Biochemist: The target is a protein with a HicB-like antitoxin domain, and the binder is an antibody Fv.

Target: MIREFNVVIEKDSDGYFVASIPNLKGCHTQAKSLDILMVRIQEAAEICLEFENQDSPSTEFVGIQKIVVEV

Starting design: VH: EVQLVQSGAEVKKPGSSVKVSCKASGGSSNRLDFSWVRQAPGQGLEWMGGILDVFASTNYAQKFQGRVTITADESTSTAYMELSSLRSEDTAVYYCARPPTPREPFGFDSWGQGTLVTVSS VL: NFMLTQPHSVSESPGKTVTISCTRSSGSIGSNYIYWYQQRPGSAPTTVIYRNTNRPSGVPDRFSGSIDSSSNSASLTISGLKTEDEADYYCQSHDLSVYLIVFGGGTKLTVL

Structure prediction before any mutation:
């Protein structure tokens, strides 16, 4: 069965790319390049899916919006 | 097969810090996934924390949060555990341990020989 | 967080079979892997069971692991007991969502 996930990618202050999957608890990793990052997040997701809680609420992806907040 | 060789025994005074090293050899990867487990005299095994390389994370047991720092140096294949504000109850053998592969980060197949840290006045 | 509870000690005669239990306090035993370690006095632990039921190379087939979801427990079974099996045995599991590793309290096996 094929499942799809949205990966959120950010760049930290040390220049690492950081990836996370909001719908998979604990699924995150980082790397110095995007190519390596995508390999690593795929591996992390496969591990997280072995332990996915069947009682977790199912959610539908709707979108990502950026907001600006003056602090 | 991976061998984990730890630094030698240490005697420390209360209030000081100790840093134990664990060098991996034999393996083809410069893996960063190490855990630290301690055992006080006559007591059981107690997980302190570890690096989970596949998730690029370092996690600590709540009991040690704030006193323990676990790091690794990929270039030397060496992990470190530093425990600060030492007390007499920190007297223990400290083991490093490593999972069989980065994709099986849930248990350990390799253990260091242990490092005795004695905390006495 | 969760705890793994083991009996403090068990004993049995050479040639017999012993079972060491490991009960998980919260969360399903079957949702995470169980590992078993043997530790002889003065030595580092060694792995005798990984991922619930698997034996590492060099571990005799008289060591076996099992899971019982109804009692929320795991068991290490050692058949054909030998005097060299006398050691401390620890179960271990995890919670991936917060990356937590937990050992059981340990069981001293005496072979009489």
């Amino acid at each position: 069965m094929i499942r799809e996930f949205n990966v959120v990618i950010e760049k930290d202050s040390d220049g690492y790319f950081v990836a996370s999957i909001p719908n998979l608890k604990g699924c995150h990793t980082q790397a110095k390049s995007l190519d390596i990052l995508m390999v690593r997040i795929q591996e992390a997701a496969e591990i997280c899916l072995e332990f996915e809680n069947q009682d977790s609420p199912s959610t539908e992806f709707v979108g990502i919006q950026k907001i600006v907040v003056e602090v | 097969e991976v061998q984990l060789v730890q630094s030698g025994a240490e005697v420390k005074k209360p209030g000081s810090s100790v840093k134990v090293s664990c060098k991996a050899s034999g393996g083809s990867s410069n893996r960063l996934d190490f855990s630290w487990v301690r055992q006080a005299p006559g007591q059981g095994l107690e997980w302190m924390g570890g690096i989970l390389d596949v998730f690029a994370s370092t996690n600590y047991a709540q009991k040690f949060q704030g006193r323990v720092t676990i790091t690794a140096d990929e270039s030397t294949s060496t992990a470190y555990m530093e425990l600060s504000s030492l007390r007499s109850e920190d007297t223990a053998v400290y083991y490093c341990a490593r999972p069989p592969t980065p994709r099986e980060p849930f248990g350990f197949d390799s253990w260091g020989q242990g490092t005795l840290v004695t905390v006495s006045s | 967080n969760f705890m793994l509870t083991q009996p403090h000690s068990v004993s049995e005669s050479p040639g017999k079979t012993v079972t060491i239990s490991c009960t998980r306090s919260s969360g399903s035993i079957g949702s995470n892997y169980i590992y078993w370690y043997q530790q002889r006095p003065g030595s580092a632990p060694t792995t005798v069971i990984y991922r619930n039921t698997n034996r590492p190379s060099g571990v005799p087939d008289r060591f076996s692991g099992s899971i019982d979801s109804s009692s929320n427990s795991a068991s290490l079974t050692i058949s054909g007991l030998k005097t060299e099996d006398e050691a401390d045995y620890y179960c271990q599991s995890h919670d991936l969502s917060v990356y937590l590793i937990v050992f059981g309290g340990g069981t001293k096996l005496t072979v009489l």

How does this design sit?

Structural biologist: All structures and outcomes here are computed predictions, not measurements. Numbering runs sequentially along each chain. In CDR-H2, heavy-chain Val54 and Phe55 make backbone hydrogen bonds to a target strand and lean against the helix around target Ile47. Heavy-chain Arg103 pairs with target Glu46, while heavy-chain Phe106 and light-chain Tyr33, His94 and Leu96 gather around target Phe51. Each trial is compared with the best design so far, the template.

Biochemist: Which way, if any, does serine in place of heavy-chain Asn30 move binding?

Structural biologist: Predicted binding stays put. Neither residue makes lasting target contact from this CDR-H1 position, and the template is unchanged.

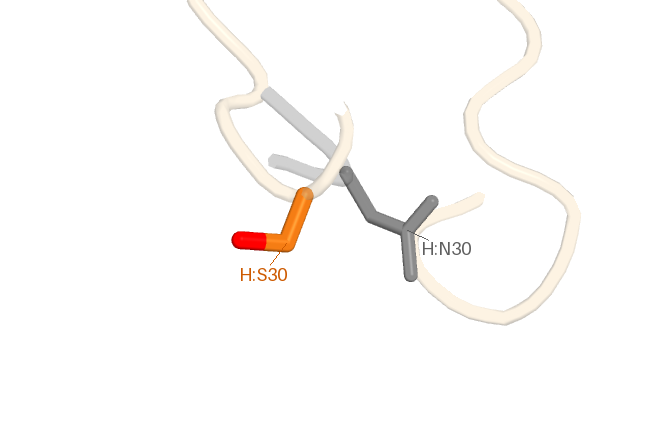
Serine (orange) replaces heavy-chain Asn30 (gray), with target residues, otherwise blue, too distant to draw. Dashes in these pictures mark polar contacts in a single prediction; the text follows the consensus of the predictions, so the two can differ.

Biochemist: Rank threonine in place of heavy-chain Phe55 against the template.

Structural biologist: The template is predicted to bind more strongly. Phenylalanine makes a backbone hydrogen bond to target His28 and nestles against target Ala44, Ile47 and Cys48. Threonine is probably too small and polar for that hydrophobic patch, though the variant cannot be placed reliably.

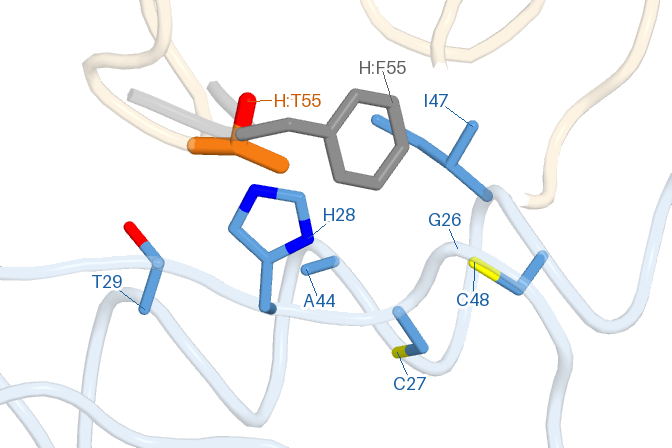
Threonine replaces heavy-chain Phe55, with target His28, Ala44, Ile47 and Cys48.

Biochemist: Does aspartate in place of light-chain Ser97 hurt binding?

Structural biologist: No, modelled binding is essentially unchanged. Both residues touch target Lys25 from CDR-L3, and the added negative charge yields no salt bridge. Serine stays.

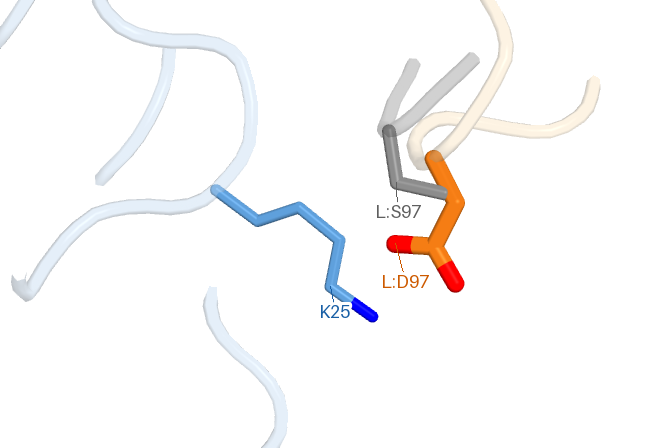
Aspartate replaces light-chain Ser97, with target Lys25.

Biochemist: If built, would a variant with leucine in place of heavy-chain Phe55 beat the template?

Structural biologist: Probably not; it is predicted to fall short. Its placement is uncertain, but since leucine is also hydrophobic, the patch around target Ile47 may need the ring's size and shape.

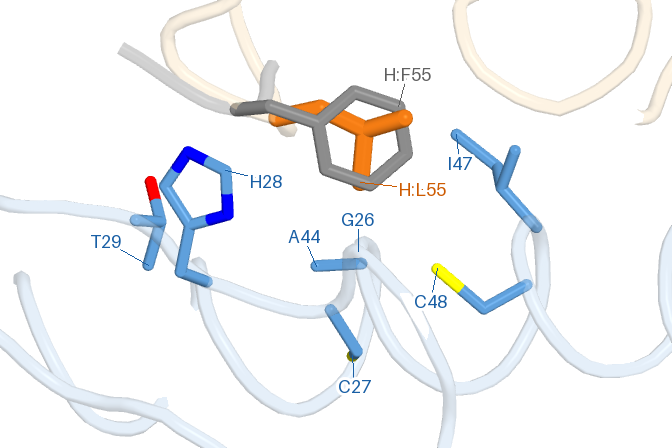
Leucine replaces heavy-chain Phe55, with target His28, Ala44, Ile47 and Cys48.

Biochemist: Briefly, how does lysine in place of heavy-chain Pro102 change binding?

Structural biologist: It greatly boosts predicted binding. This CDR-H3 proline only grazes target Ile47, whereas lysine's long, positive side chain forms a salt bridge with target Glu43. Elsewhere, heavy-chain Val54 gains contact with target Ala44, heavy-chain Pro105 with target Phe51, and light-chain Arg51 with target Glu50. The charge probably suits this acidic helix, and removing proline may let the loop settle closer. This becomes the template.

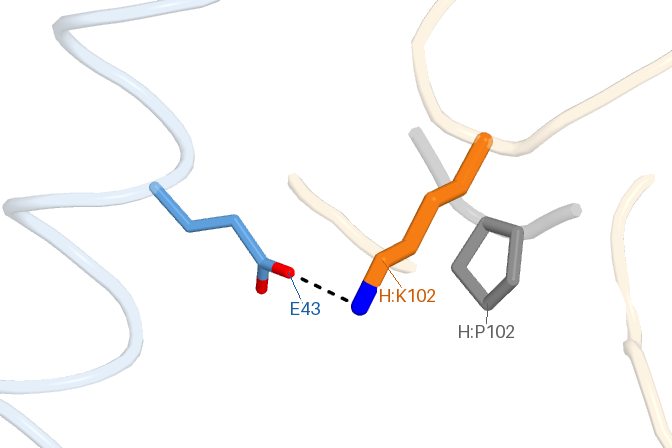
Lysine replaces heavy-chain Pro102, with target Glu43.

Biochemist: Would you expect tyrosine in place of light-chain Ser28 to destabilise the complex?

Structural biologist: No, predicted stability stays about the same. This CDR-L1 position loses its hydrogen bond to target Asp55, and tyrosine finds no lasting partner. New light-chain contacts with target Phe51, Glu52 and Asn53 may compensate. Serine stays.

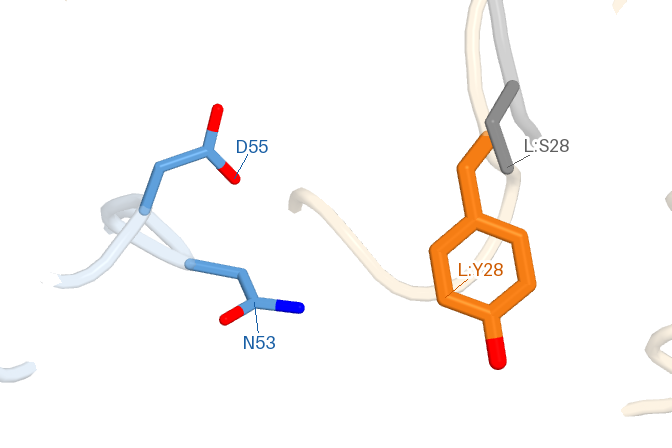
Tyrosine replaces light-chain Ser28, with target Asn53 and Asp55.

Biochemist: In what direction, if any, would lysine in place of heavy-chain Arg103 move binding?

Structural biologist: Downward, by prediction. Arginine forms a salt bridge with target Glu46 and lies against target Ile47; lysine gives up both and rests on target Glu43. Heavy-chain Pro105 and light-chain Arg51 also lose packing. Arginine's reach and broad charged tip seem to matter beyond charge alone.

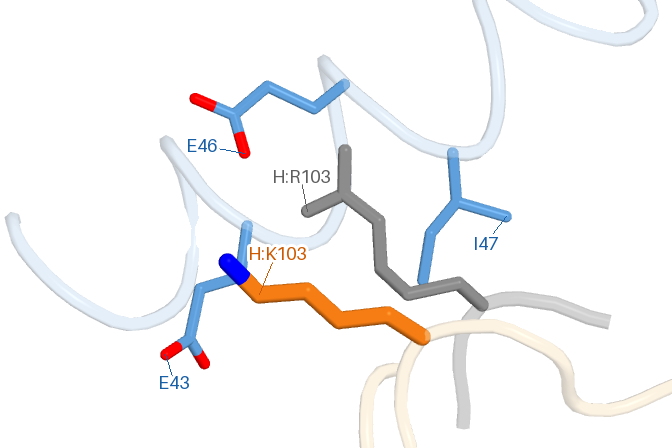
Lysine replaces heavy-chain Arg103, with target Glu43, Glu46 and Ile47.

Biochemist: Which binds more strongly, the template or phenylalanine in place of light-chain Tyr99?

Structural biologist: The template, as modelled. This CDR-L3 tyrosine sits against target Gly26 and His28, hydrogen-bonding to the glycine's backbone and to the histidine. Phenylalanine keeps the packing but, lacking the hydroxyl, loses both bonds, which probably explains the drop.

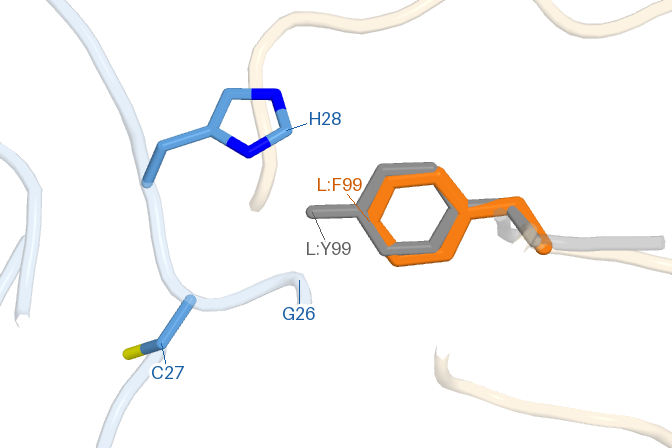
Phenylalanine replaces light-chain Tyr99, with target Gly26 and His28.

Biochemist: Does methionine in place of heavy-chain Pro105 hurt binding?

Structural biologist: Yes, it hurts predicted binding. Proline fits against target Ile47 and Phe51, while methionine merely brushes the isoleucine. Light-chain Arg51 also loses its packing against target Glu50 and Phe51. The compact, rigid ring may hold CDR-H3 in a shape that fits the helix.

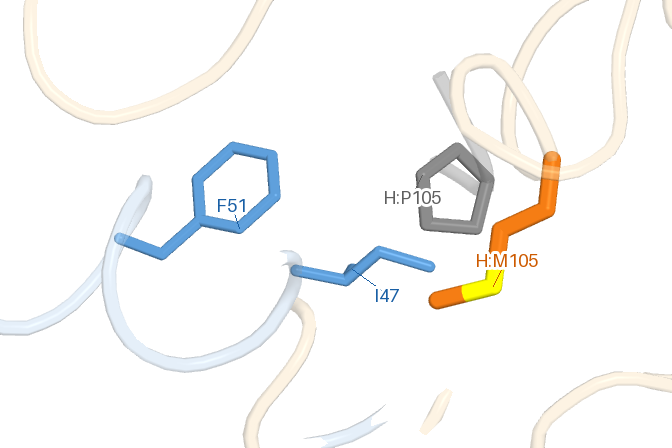
Methionine replaces heavy-chain Pro105, with target Ile47 and Phe51.

Biochemist: Would a design built with threonine in place of light-chain Ser97 beat the template?

Structural biologist: Probably not; it is expected to bind less well. Serine's contact with target Lys25 disappears. Since aspartate keeps that contact in the earlier template, the trouble may be threonine's branching close to the backbone.

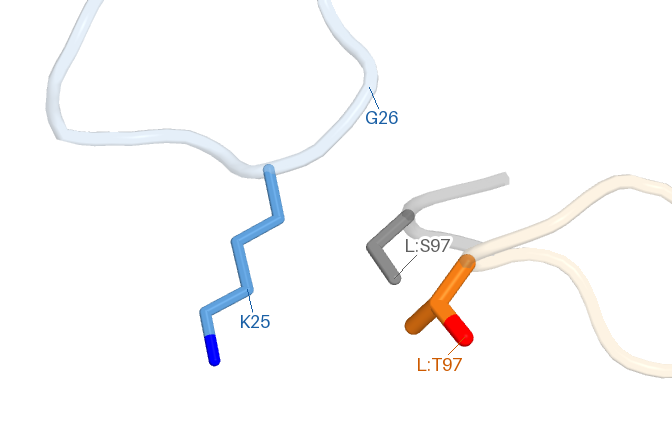
Threonine replaces light-chain Ser97, with target Lys25 and Gly26.

Biochemist: What does threonine in place of heavy-chain Val54 do?

Structural biologist: It leaves predicted binding as is. Similar in shape to valine, threonine keeps the backbone hydrogen bond to target Thr29 and the packing against target Glu43, Ala44 and Ile47. Heavy-chain Phe55 loses its backbone bond to target His28 without evident cost. Valine stays.

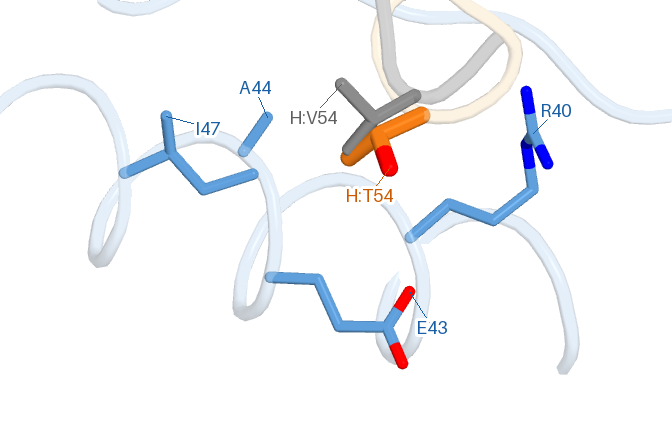
Threonine replaces heavy-chain Val54, with target Glu43, Ala44 and Ile47.

Biochemist: Is tyrosine in place of light-chain Ser31 likely to destabilise the complex?

Structural biologist: No, computed stability is about the same. Serine hydrogen-bonds to target Asn53 and Asp55, and tyrosine lies against them instead, apparently an even trade. The mutation is not kept.

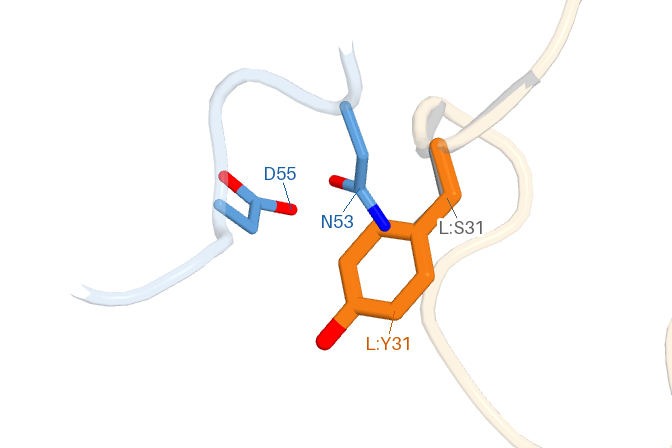
Tyrosine replaces light-chain Ser31, with target Asn53 and Asp55.

Biochemist: Which way, if any, does isoleucine in place of light-chain Tyr99 shift binding?

Structural biologist: Sharply downward, in the prediction. Both the hydrogen bonds and the packing at target Gly26 and His28 go, and light-chain Arg51 loses packing too. A branched aliphatic side chain seems a poor substitute for a flat, polar ring.

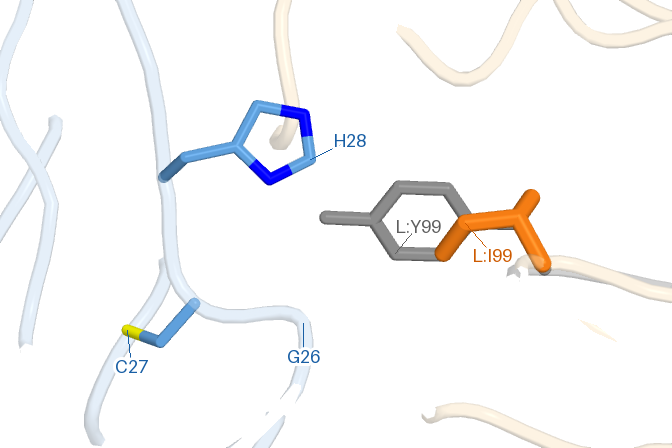
Isoleucine replaces light-chain Tyr99, with target Gly26 and His28.

Biochemist: How does tryptophan in place of light-chain Arg51 rank against the template?

Structural biologist: The template has the stronger predicted binding. This CDR-L2 arginine lies along target Glu50 and Phe51 and forms a salt bridge with the glutamate. Bulky, uncharged tryptophan only skims the phenylalanine. New contacts from light-chain Ser31 and Tyr33 apparently cannot make up the loss.

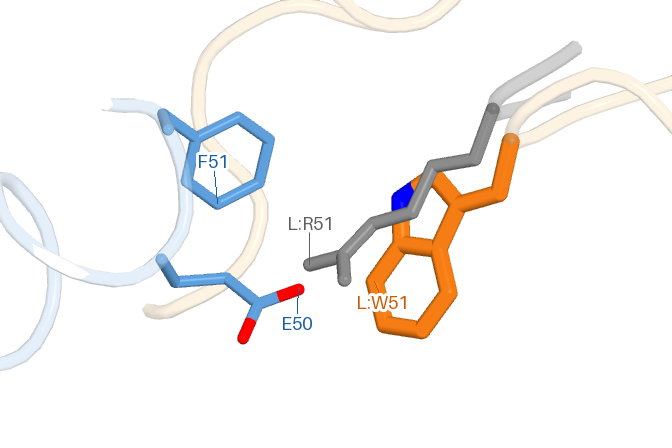
Tryptophan replaces light-chain Arg51, with target Glu50 and Phe51.

Biochemist: Does histidine in place of light-chain Tyr99 hurt binding?

Structural biologist: No, it is predicted to help greatly. Histidine keeps the hydrogen bond to the target Gly26 backbone and the packing against target Gly26 and His28, though the bond to the latter goes. A smaller polar ring may fit more comfortably, but the contacts alone do not explain the gain. This becomes the template.

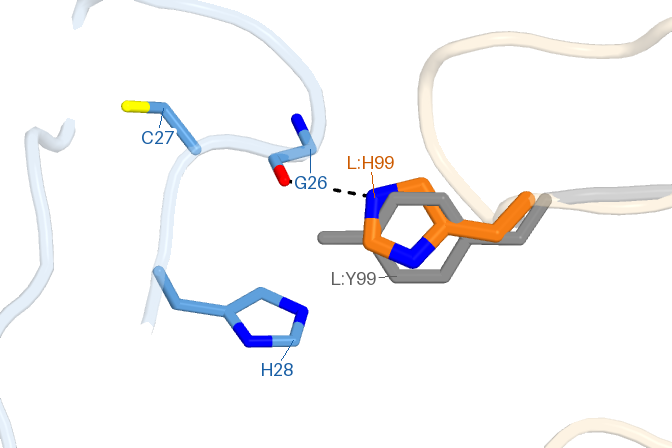
Histidine replaces light-chain Tyr99, with target Gly26 and His28.

Biochemist: If built, would a variant with tyrosine in place of heavy-chain Ser57 outdo the template?

Structural biologist: Probably not; its predicted binding falls far short. Serine hardly reaches target His28, and tyrosine does rest against it, but heavy-chain Phe55 loses contact with target Ile47. The added bulk may push CDR-H2 out of position.

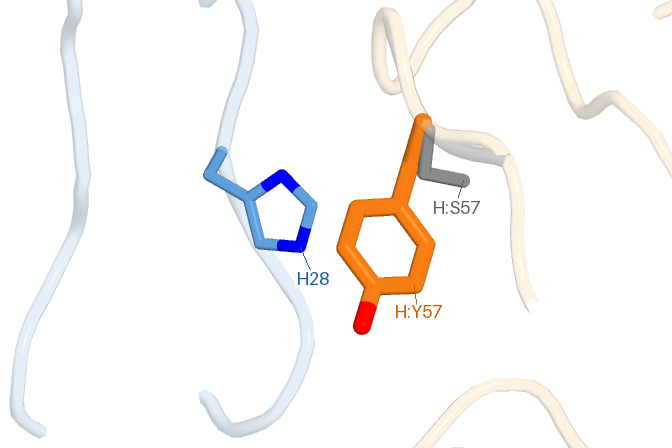
Tyrosine replaces heavy-chain Ser57, with target His28.

Biochemist: Which design is best overall?

Structural biologist: The one with lysine in place of heavy-chain Pro102 and histidine in place of light-chain Tyr99. It is predicted to bind far better than the start, with a confidently modelled interface.

Final design: VH: EVQLVQSGAEVKKPGSSVKVSCKASGGSSNRLDFSWVRQAPGQGLEWMGGILDVFASTNYAQKFQGRVTITADESTSTAYMELSSLRSEDTAVYYCARPPTKREPFGFDSWGQGTLVTVSS VL: NFMLTQPHSVSESPGKTVTISCTRSSGSIGSNYIYWYQQRPGSAPTTVIYRNTNRPSGVPDRFSGSIDSSSNSASLTISGLKTEDEADYYCQSHDLSVHLIVFGGGTKLTVL

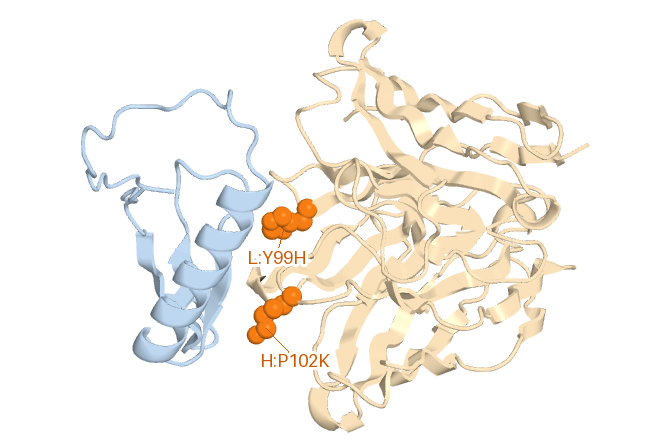
The final complex shows the target in pale blue and the binder in pale orange, with heavy-chain Lys102 and light-chain His99 as orange spheres.

Biochemist: What does this target want from a binder?

Structural biologist: The predictions favor positive charges along its acidic helix: heavy-chain Lys102 for target Glu43, heavy-chain Arg103 for target Glu46, and light-chain Arg51 for target Glu50. They favor snug hydrophobic cover around target Ile47 and Phe51, including aromatic heavy-chain Phe55 and compact heavy-chain Pro105. Light-chain position 99 does best with a ring that can hydrogen-bond to the target Gly26 backbone, histidine above the others tried.

They disfavor smaller, non-aromatic residues at heavy-chain 55, bulk at heavy-chain 57, lysine at heavy-chain 103 and methionine at heavy-chain 105. In the light chain, they argue against tryptophan at 51, threonine at 97 and nonpolar side chains at 99.